Student: What surface of the target does this binder cover? The target is YfiB, an outer-membrane lipoprotein from Pseudomonas aeruginosa, and the design is a 70-residue minibinder.

Target sequence: CQTKPPQTGLSAEQIAVLQEQGFELRDEGWEFGMSSKVLFGNNLDRLNPDSRNTLTKIARALLAVDIDKVRLEGHTDNYGDEGYNQKLSERRAESVAAVFREAGMPAANIEVRGLGMSKPVADNKTRAGRSENRRVAIIVPAE

Starting binder: SNSYFYFSDEIWDLLERLQRKLYQRQEEQGQEPSGNFSMREVMEAIAELTPDPKQRERLLRAFFFVMQQQ

The two are predicted to dock like this:
Amino acid sequence: CQTKPPQTGLSAEQIAVLQEQGFELRDEGWEFGMSSKVLFGNNLDRLNPDSRNTLTKIARALLAVDIDKVRLEGHTDNYGDEGYNQKLSERRAESVAAVFREAGMPAANIEVRGLGMSKPVADNKTRAGRSENRRVAIIVPAE
Amino acid sequence: SNSYFYFSDEIWDLLERLQRKLYQRQEEQGQEPSGNFSMREVMEAIAELTPDPKQRERLLRAFFFVMQQQ
């Protein structure tokens, strides 16, 4: 079923798919975060096979409802060098971007940002909080 | 398949920091990020992360297990 493209946002079908995939509406759009532990496991920035499969399924679900534009934001905890963390977070987001490209999302529609430690979502003073901050966020713009 | 080895949360946290430290140093030296580290480099990085000898041993064993997976 093809939705008429309203110029103000996503269709009901697109929103339903985002919700089914676990995306939640935030300030900058529909967001789904995956921890670095889940994505990379024992690797610094190479995706493990289970995560590649999960990411491929997400990308295909989005494409099936004509969602072909995403922003990928990498994040770290506050350990170590700020500049290096920005670069690492960008490489981690780029690893996810590669899977989305392989799934058929146009490269020009995938924005990659390495935000390093600048946008924590949890308390870096705790191990659990640092684990939550080490993540890649997939963002689908709402507009 | 089990795409990552199960460690305590404490060891996972330290492994993340250890890998960041080692790869950052490799890049600062103009090397390609290869994952090839000398025993000396690994031991020095581990010592900087924790003073506890038991934790150092656990981290070292976890690190080499991880590196064999790559």

Tutor: It covers a patch of helices and loops carrying the target's basic Lys37, Arg92, Arg127, Arg130 and Arg134, acidic Asp77, and aromatic Tyr79 and Tyr84. The binder's first helix makes most of the contacts. Every structure we discuss, and every gain, loss or lack of change in binding, is a computational estimate rather than a measurement.

Student: Compare the Phe5Tyr candidate with the starting binder, our parent sequence. Which is predicted to bind more tightly?

Tutor: Neither; they look equivalent. Position 5 lies in the binder's opening loop, where neither ring makes steady contact with the target, so the added hydroxyl has no evident partner. Contacts shift in both tails of the binder, but Phe5 stays.

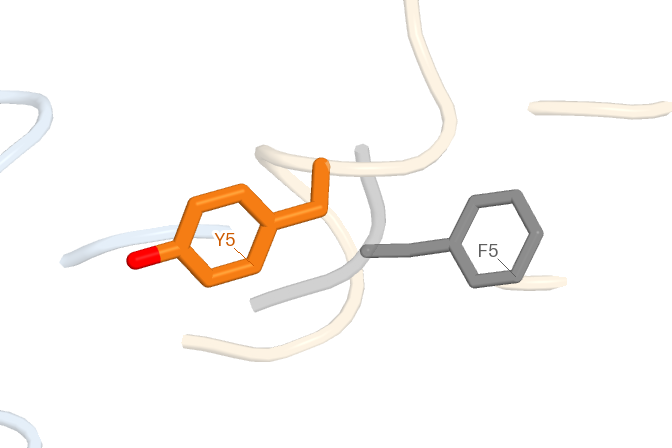
Phe5Tyr, with the old binder laid onto the new pose, the old side chain gray and the new orange; target residues would be blue, but none is close enough to draw. These views use one predicted model apiece and draw its polar contacts as dashes; the text counts only contacts that most of the models share.

Student: Does Arg20Val raise predicted binding?

Tutor: It doesn't; it lowers it. From the first helix, the binder's Arg20 forms a salt bridge with the target's Asp77, hydrogen-bonds to Asn85 and the backbone of Tyr79, and rests against Tyr79, Tyr84 and Leu88. Valine keeps only the packing against the tyrosines. It is short and cannot hydrogen-bond through its side chain, which probably accounts for the loss. Arg20 stays.

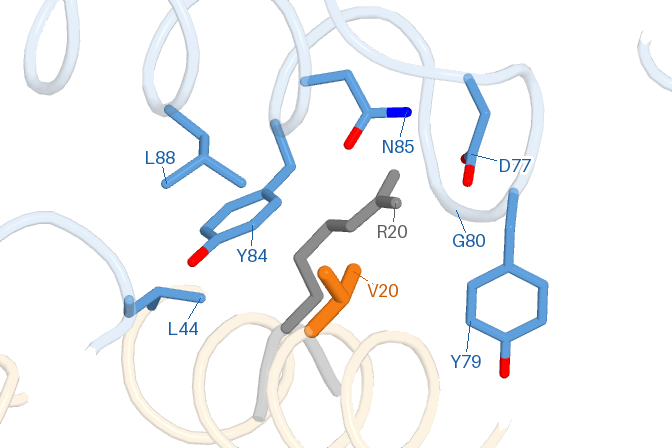
Arg20Val, with target residues including Asp77, Tyr79, Tyr84, Asn85 and Leu88.

Student: Is Glu16Tyr/Lys21Tyr expected to bind worse than the parent sequence?

Tutor: Yes, far worse, and both mutations are dropped. In the parent's first helix, Glu16 pairs with the target's Arg92 and lies against Arg134, while the binder's Lys21 only grazes the target's Tyr79. The candidate cannot be placed reliably on the target, so its contacts are unknown. Trading a salt bridge for a bulky ring is a plausible cause, but the two mutations cannot be judged separately.

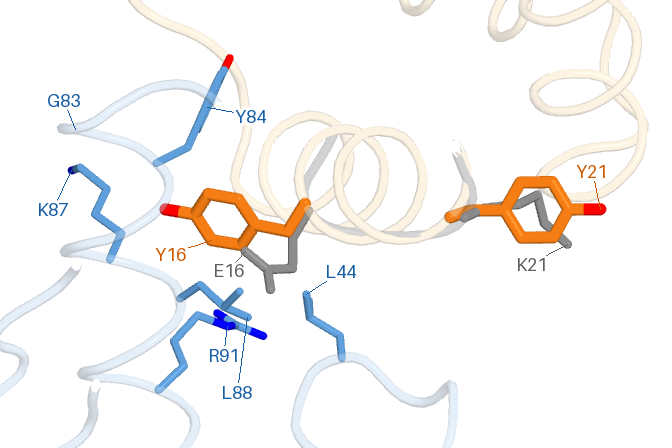
Glu16Tyr/Lys21Tyr, with the old binder laid onto the new pose and target residues including Leu44, Tyr84, Lys87, Leu88 and Arg91.

Student: Should I prioritize Arg20Lys when choosing which binders to make?

Tutor: Not on this parent; predicted binding falls. Lysine preserves the salt bridge to the target's Asp77, the hydrogen bonds to Tyr79 and Asn85, and the contact with Tyr84. However, it no longer packs against Tyr79 or Leu88. That suggests the right charge is not enough without a close fit, which arginine's longer, broader side chain supplies here. The binder keeps Arg20.

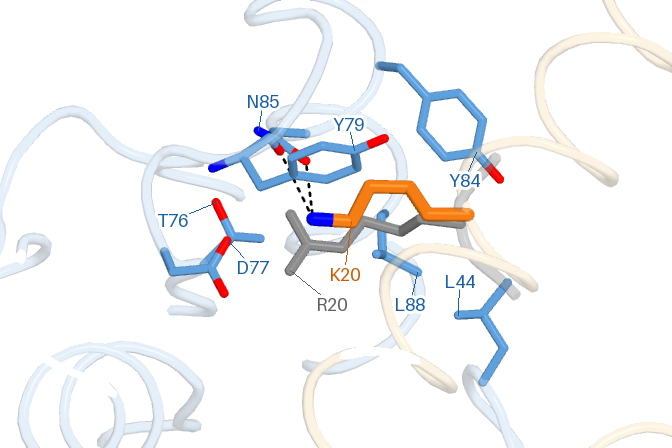
Arg20Lys, with target residues including Asp77, Tyr79, Tyr84, Asn85 and Leu88.

Student: Is Gln70His predicted to be an improvement on the parent sequence?

Tutor: No, it is roughly equal. At the binder's C-terminus, glutamine hydrogen-bonds to the target's Asn43 and the backbone of Asn42. Histidine instead makes a backbone hydrogen bond with the target's Arg46. This end seems able to swap polar partners at little cost, and Gln70 remains.

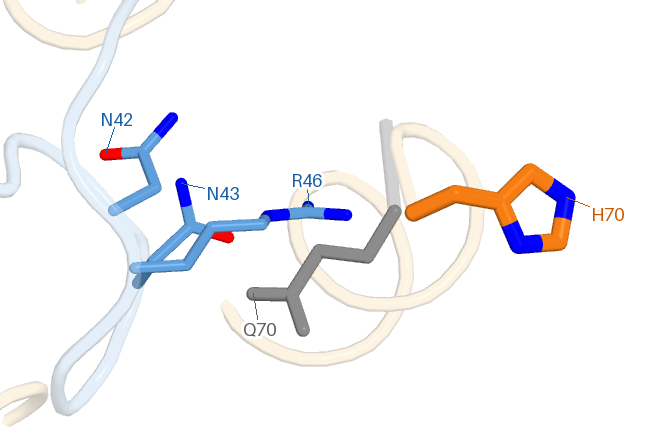
Gln70His, with the target's Asn42, Asn43 and Arg46.

Student: Between Ser1Tyr and the parent sequence, which is modelled as the tighter binder?

Tutor: Neither; they look alike, so the parent stands. At the tip of the binder's opening loop, neither serine nor tyrosine holds on to the target. A larger side chain presumably adds little without a surface to settle against.

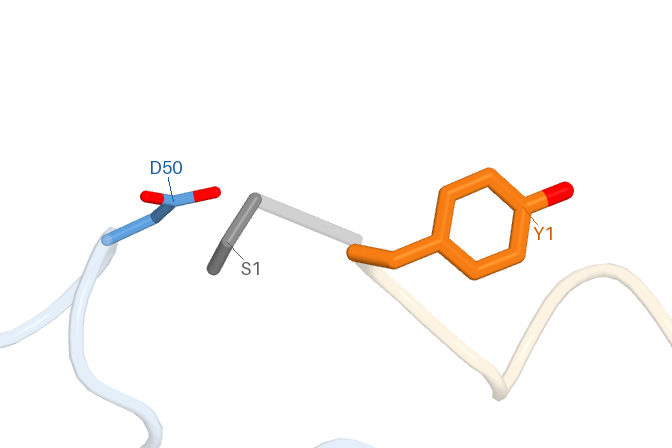
Ser1Tyr, with the target's Asp50.

Student: Say whether Arg17His raises computed binding.

Tutor: It does. The binder's Arg17, in the first helix, leans on the target's Tyr79 but brings its positive charge close to the target's Arg130. Histidine keeps the tyrosine contact and adds a hydrogen bond to the target's Asp77. Being smaller and mostly uncharged, it probably also relieves repulsion. Farther along, the binder's Glu27 gains a hydrogen bond to the target's Tyr84. This candidate becomes the parent sequence.

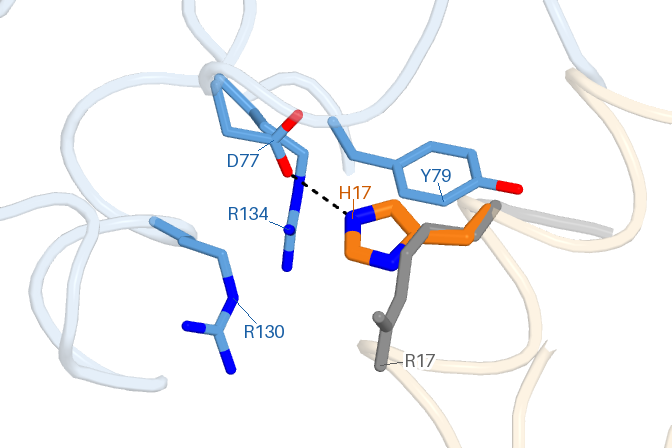
Arg17His, with the target's Asp77, Tyr79, Arg130 and Arg134.

Student: Is Ser3Glu/Gln24Trp predicted to bind worse than that new parent?

Tutor: No, it is equivalent. The binder's loop position 3 has no lasting contact before or after. In the first helix, Gln24 lies against the target's Tyr84, and tryptophan reaches Asp81 as well. Meanwhile, the binder's Glu27 and Gln70 lose hydrogen bonds, so gains and losses may cancel. Neither mutation is kept.

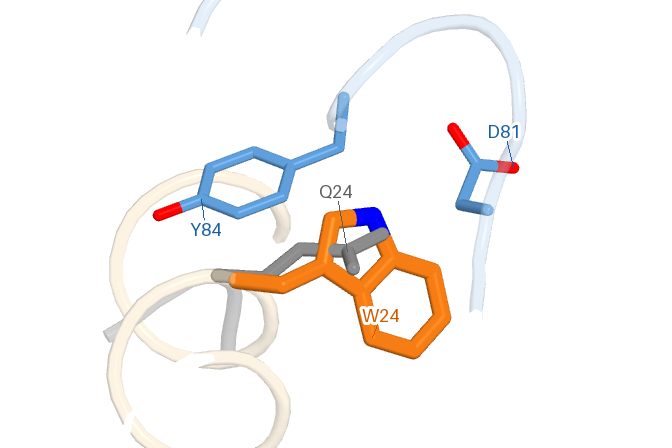
Gln24Trp, with the target's Asp81 and Tyr84.

Student: Should I prioritize Gln24His?

Tutor: Yes, though predicted binding rises only slightly. Histidine touches the target's Asp81 and Tyr84, where glutamine touches only Tyr84, and the binder's Glu27 loses its hydrogen bond to that tyrosine. A compact polar ring may suit a spot between an acid and an aromatic ring. Still, tryptophan reaches the same residues in the double mutant without a gain, so the contacts alone don't explain the difference. His24 joins His17 in the parent sequence.

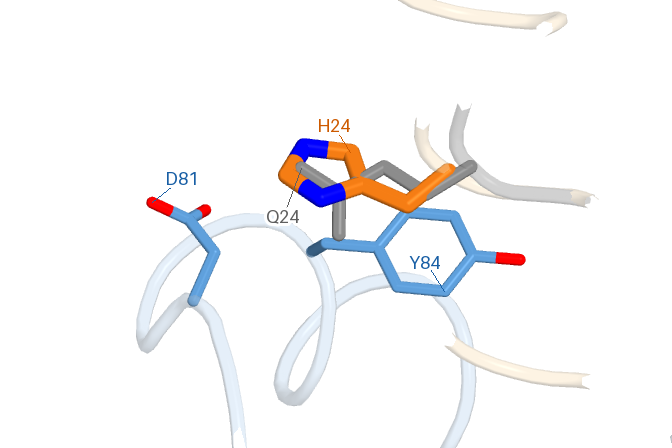
Gln24His, with the target's Asp81 and Tyr84.

Student: Is Trp12Asp/Gln29Arg predicted to improve on the parent sequence?

Tutor: Yes, it is an improvement. Both positions are in the binder's first helix. Trp12 lies against the target's Lys37 and Gly41; aspartate gives up Gly41 but stays against Lys37 and forms a salt bridge with it. The binder's position 29 makes no steady contact as glutamine or arginine. The new charge pair is the likelier explanation, although neither mutation is tested alone. Both are carried forward.

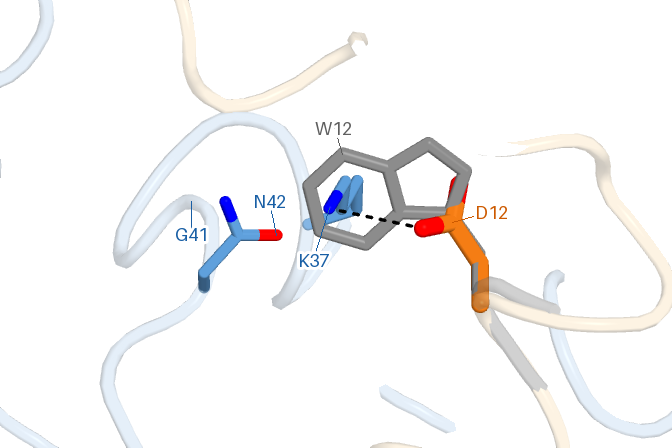
Trp12Asp, with the target's Lys37, Gly41 and Asn42.

Student: Compare Asp12Glu/Glu27Asp with this parent. Which is expected to bind more tightly?

Tutor: Neither; they come out about level. One acid in the first helix lengthens and the other shortens. Position 12 keeps its salt bridge to the target's Lys37, while position 27 still pairs with the target's Lys87 and touches Tyr84. The flexible lysines can probably accommodate either length. The parent is unchanged.

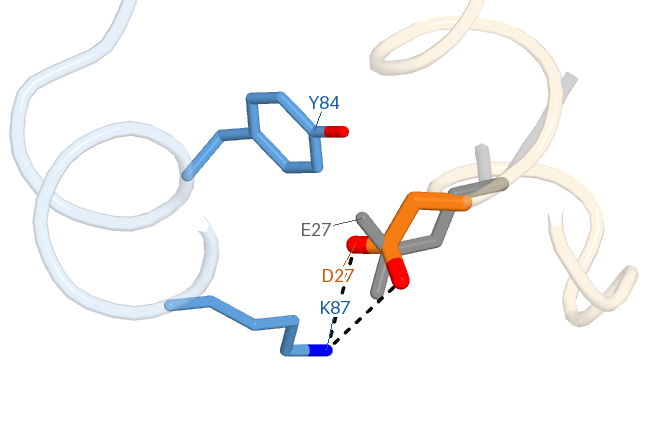
Glu27Asp, with the target's Tyr84 and Lys87.

Student: Does Arg20Lys raise predicted binding when made on the current parent sequence?

Tutor: It doesn't; binding is predicted to be flat. Lysine again keeps the polar bonds to the target's Asp77, Tyr79 and Asn85, but now it also packs against Tyr79, Asn85 and Leu88 in addition to Tyr84. That fuller fit may be why the earlier penalty disappears. The same mutation can fare differently as the rest of the binder changes. With no gain, Arg20 stays.

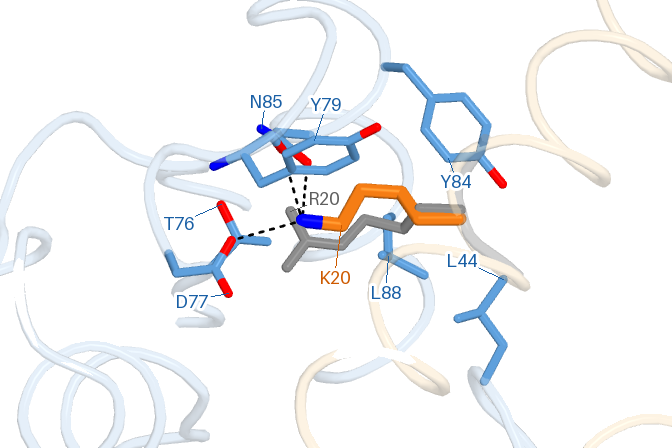
Arg20Lys, with target residues including Asp77, Tyr79, Tyr84, Asn85 and Leu88.

Student: Is Ser3Leu computed to bind worse than the parent sequence?

Tutor: No, it is equivalent. In the binder's opening loop, serine just brushes the target's Asn42, and leucine only skims Asn48 and Asp50. Those polar residues probably offer a hydrophobic side chain little, and Ser3 is retained.

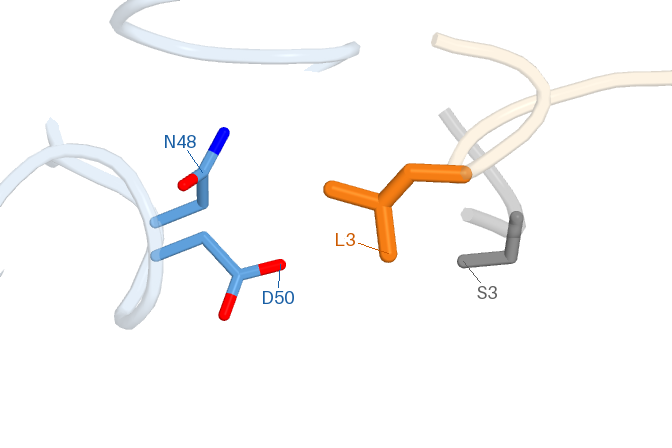
Ser3Leu, with the old binder laid onto the new pose and the target's Asn48 and Asp50.

Student: Should I prioritize Asp12Glu by itself?

Tutor: There is no particular reason to; predicted binding is unchanged. Either acid at this helix position lies against the target's Lys37 and forms a salt bridge with it, which suggests the extra methylene matters little. The binder keeps Asp12.

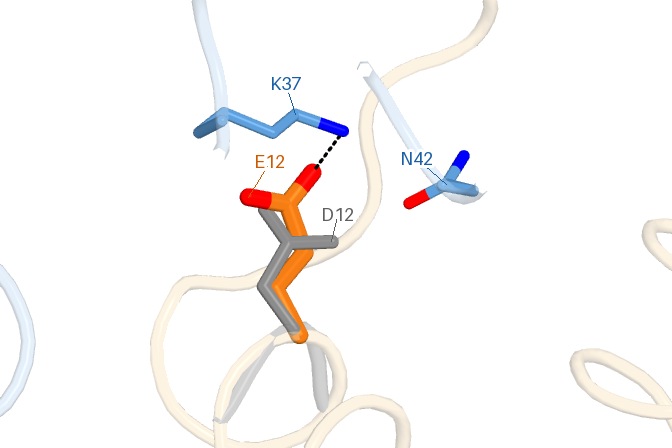
Asp12Glu, with the target's Lys37 and Asn42.

Student: Which design comes out best overall?

Tutor: The one carrying Trp12Asp/Arg17His/Gln24His/Gln29Arg, which is predicted to bind far better than the starting binder.

Its sequence is: SNSYFYFSDEIDDLLEHLQRKLYHRQEERGQEPSGNFSMREVMEAIAELTPDPKQRERLLRAFFFVMQQQ

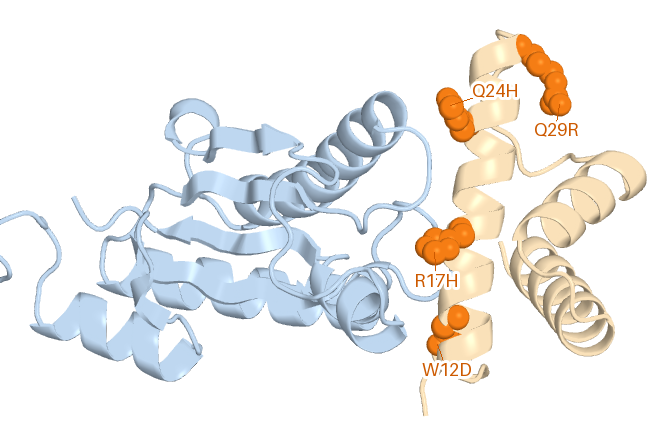
The whole final complex, with the target pale blue, the binder pale orange and the side chains that differ from the start as orange spheres.

Student: What does this target want from a binder?

Tutor: The predictions favor a first helix that sets acids against the target's basic residues. The binder's Asp12 meets the target's Lys37, Asp13 meets Arg130 and Arg134, Glu16 meets Arg92, and Glu27 meets Lys87. Either acid serves at positions 12 and 27.

Around the target's Asp77 and tyrosines, they favor side chains that combine polarity with packing: histidine at binder position 17, a long positive residue at 20 and, slightly, histidine at 24. Arginine is the more dependable choice at 20, since lysine matches it in only one of the two backgrounds.

They disfavor valine at 20, arginine at 17 beside the target's Arg130, and especially tyrosines at 16 and 21 together. The mutations tried in the binder's terminal loops make little predicted difference, so the better prospect is matching charge and shape along the first helix.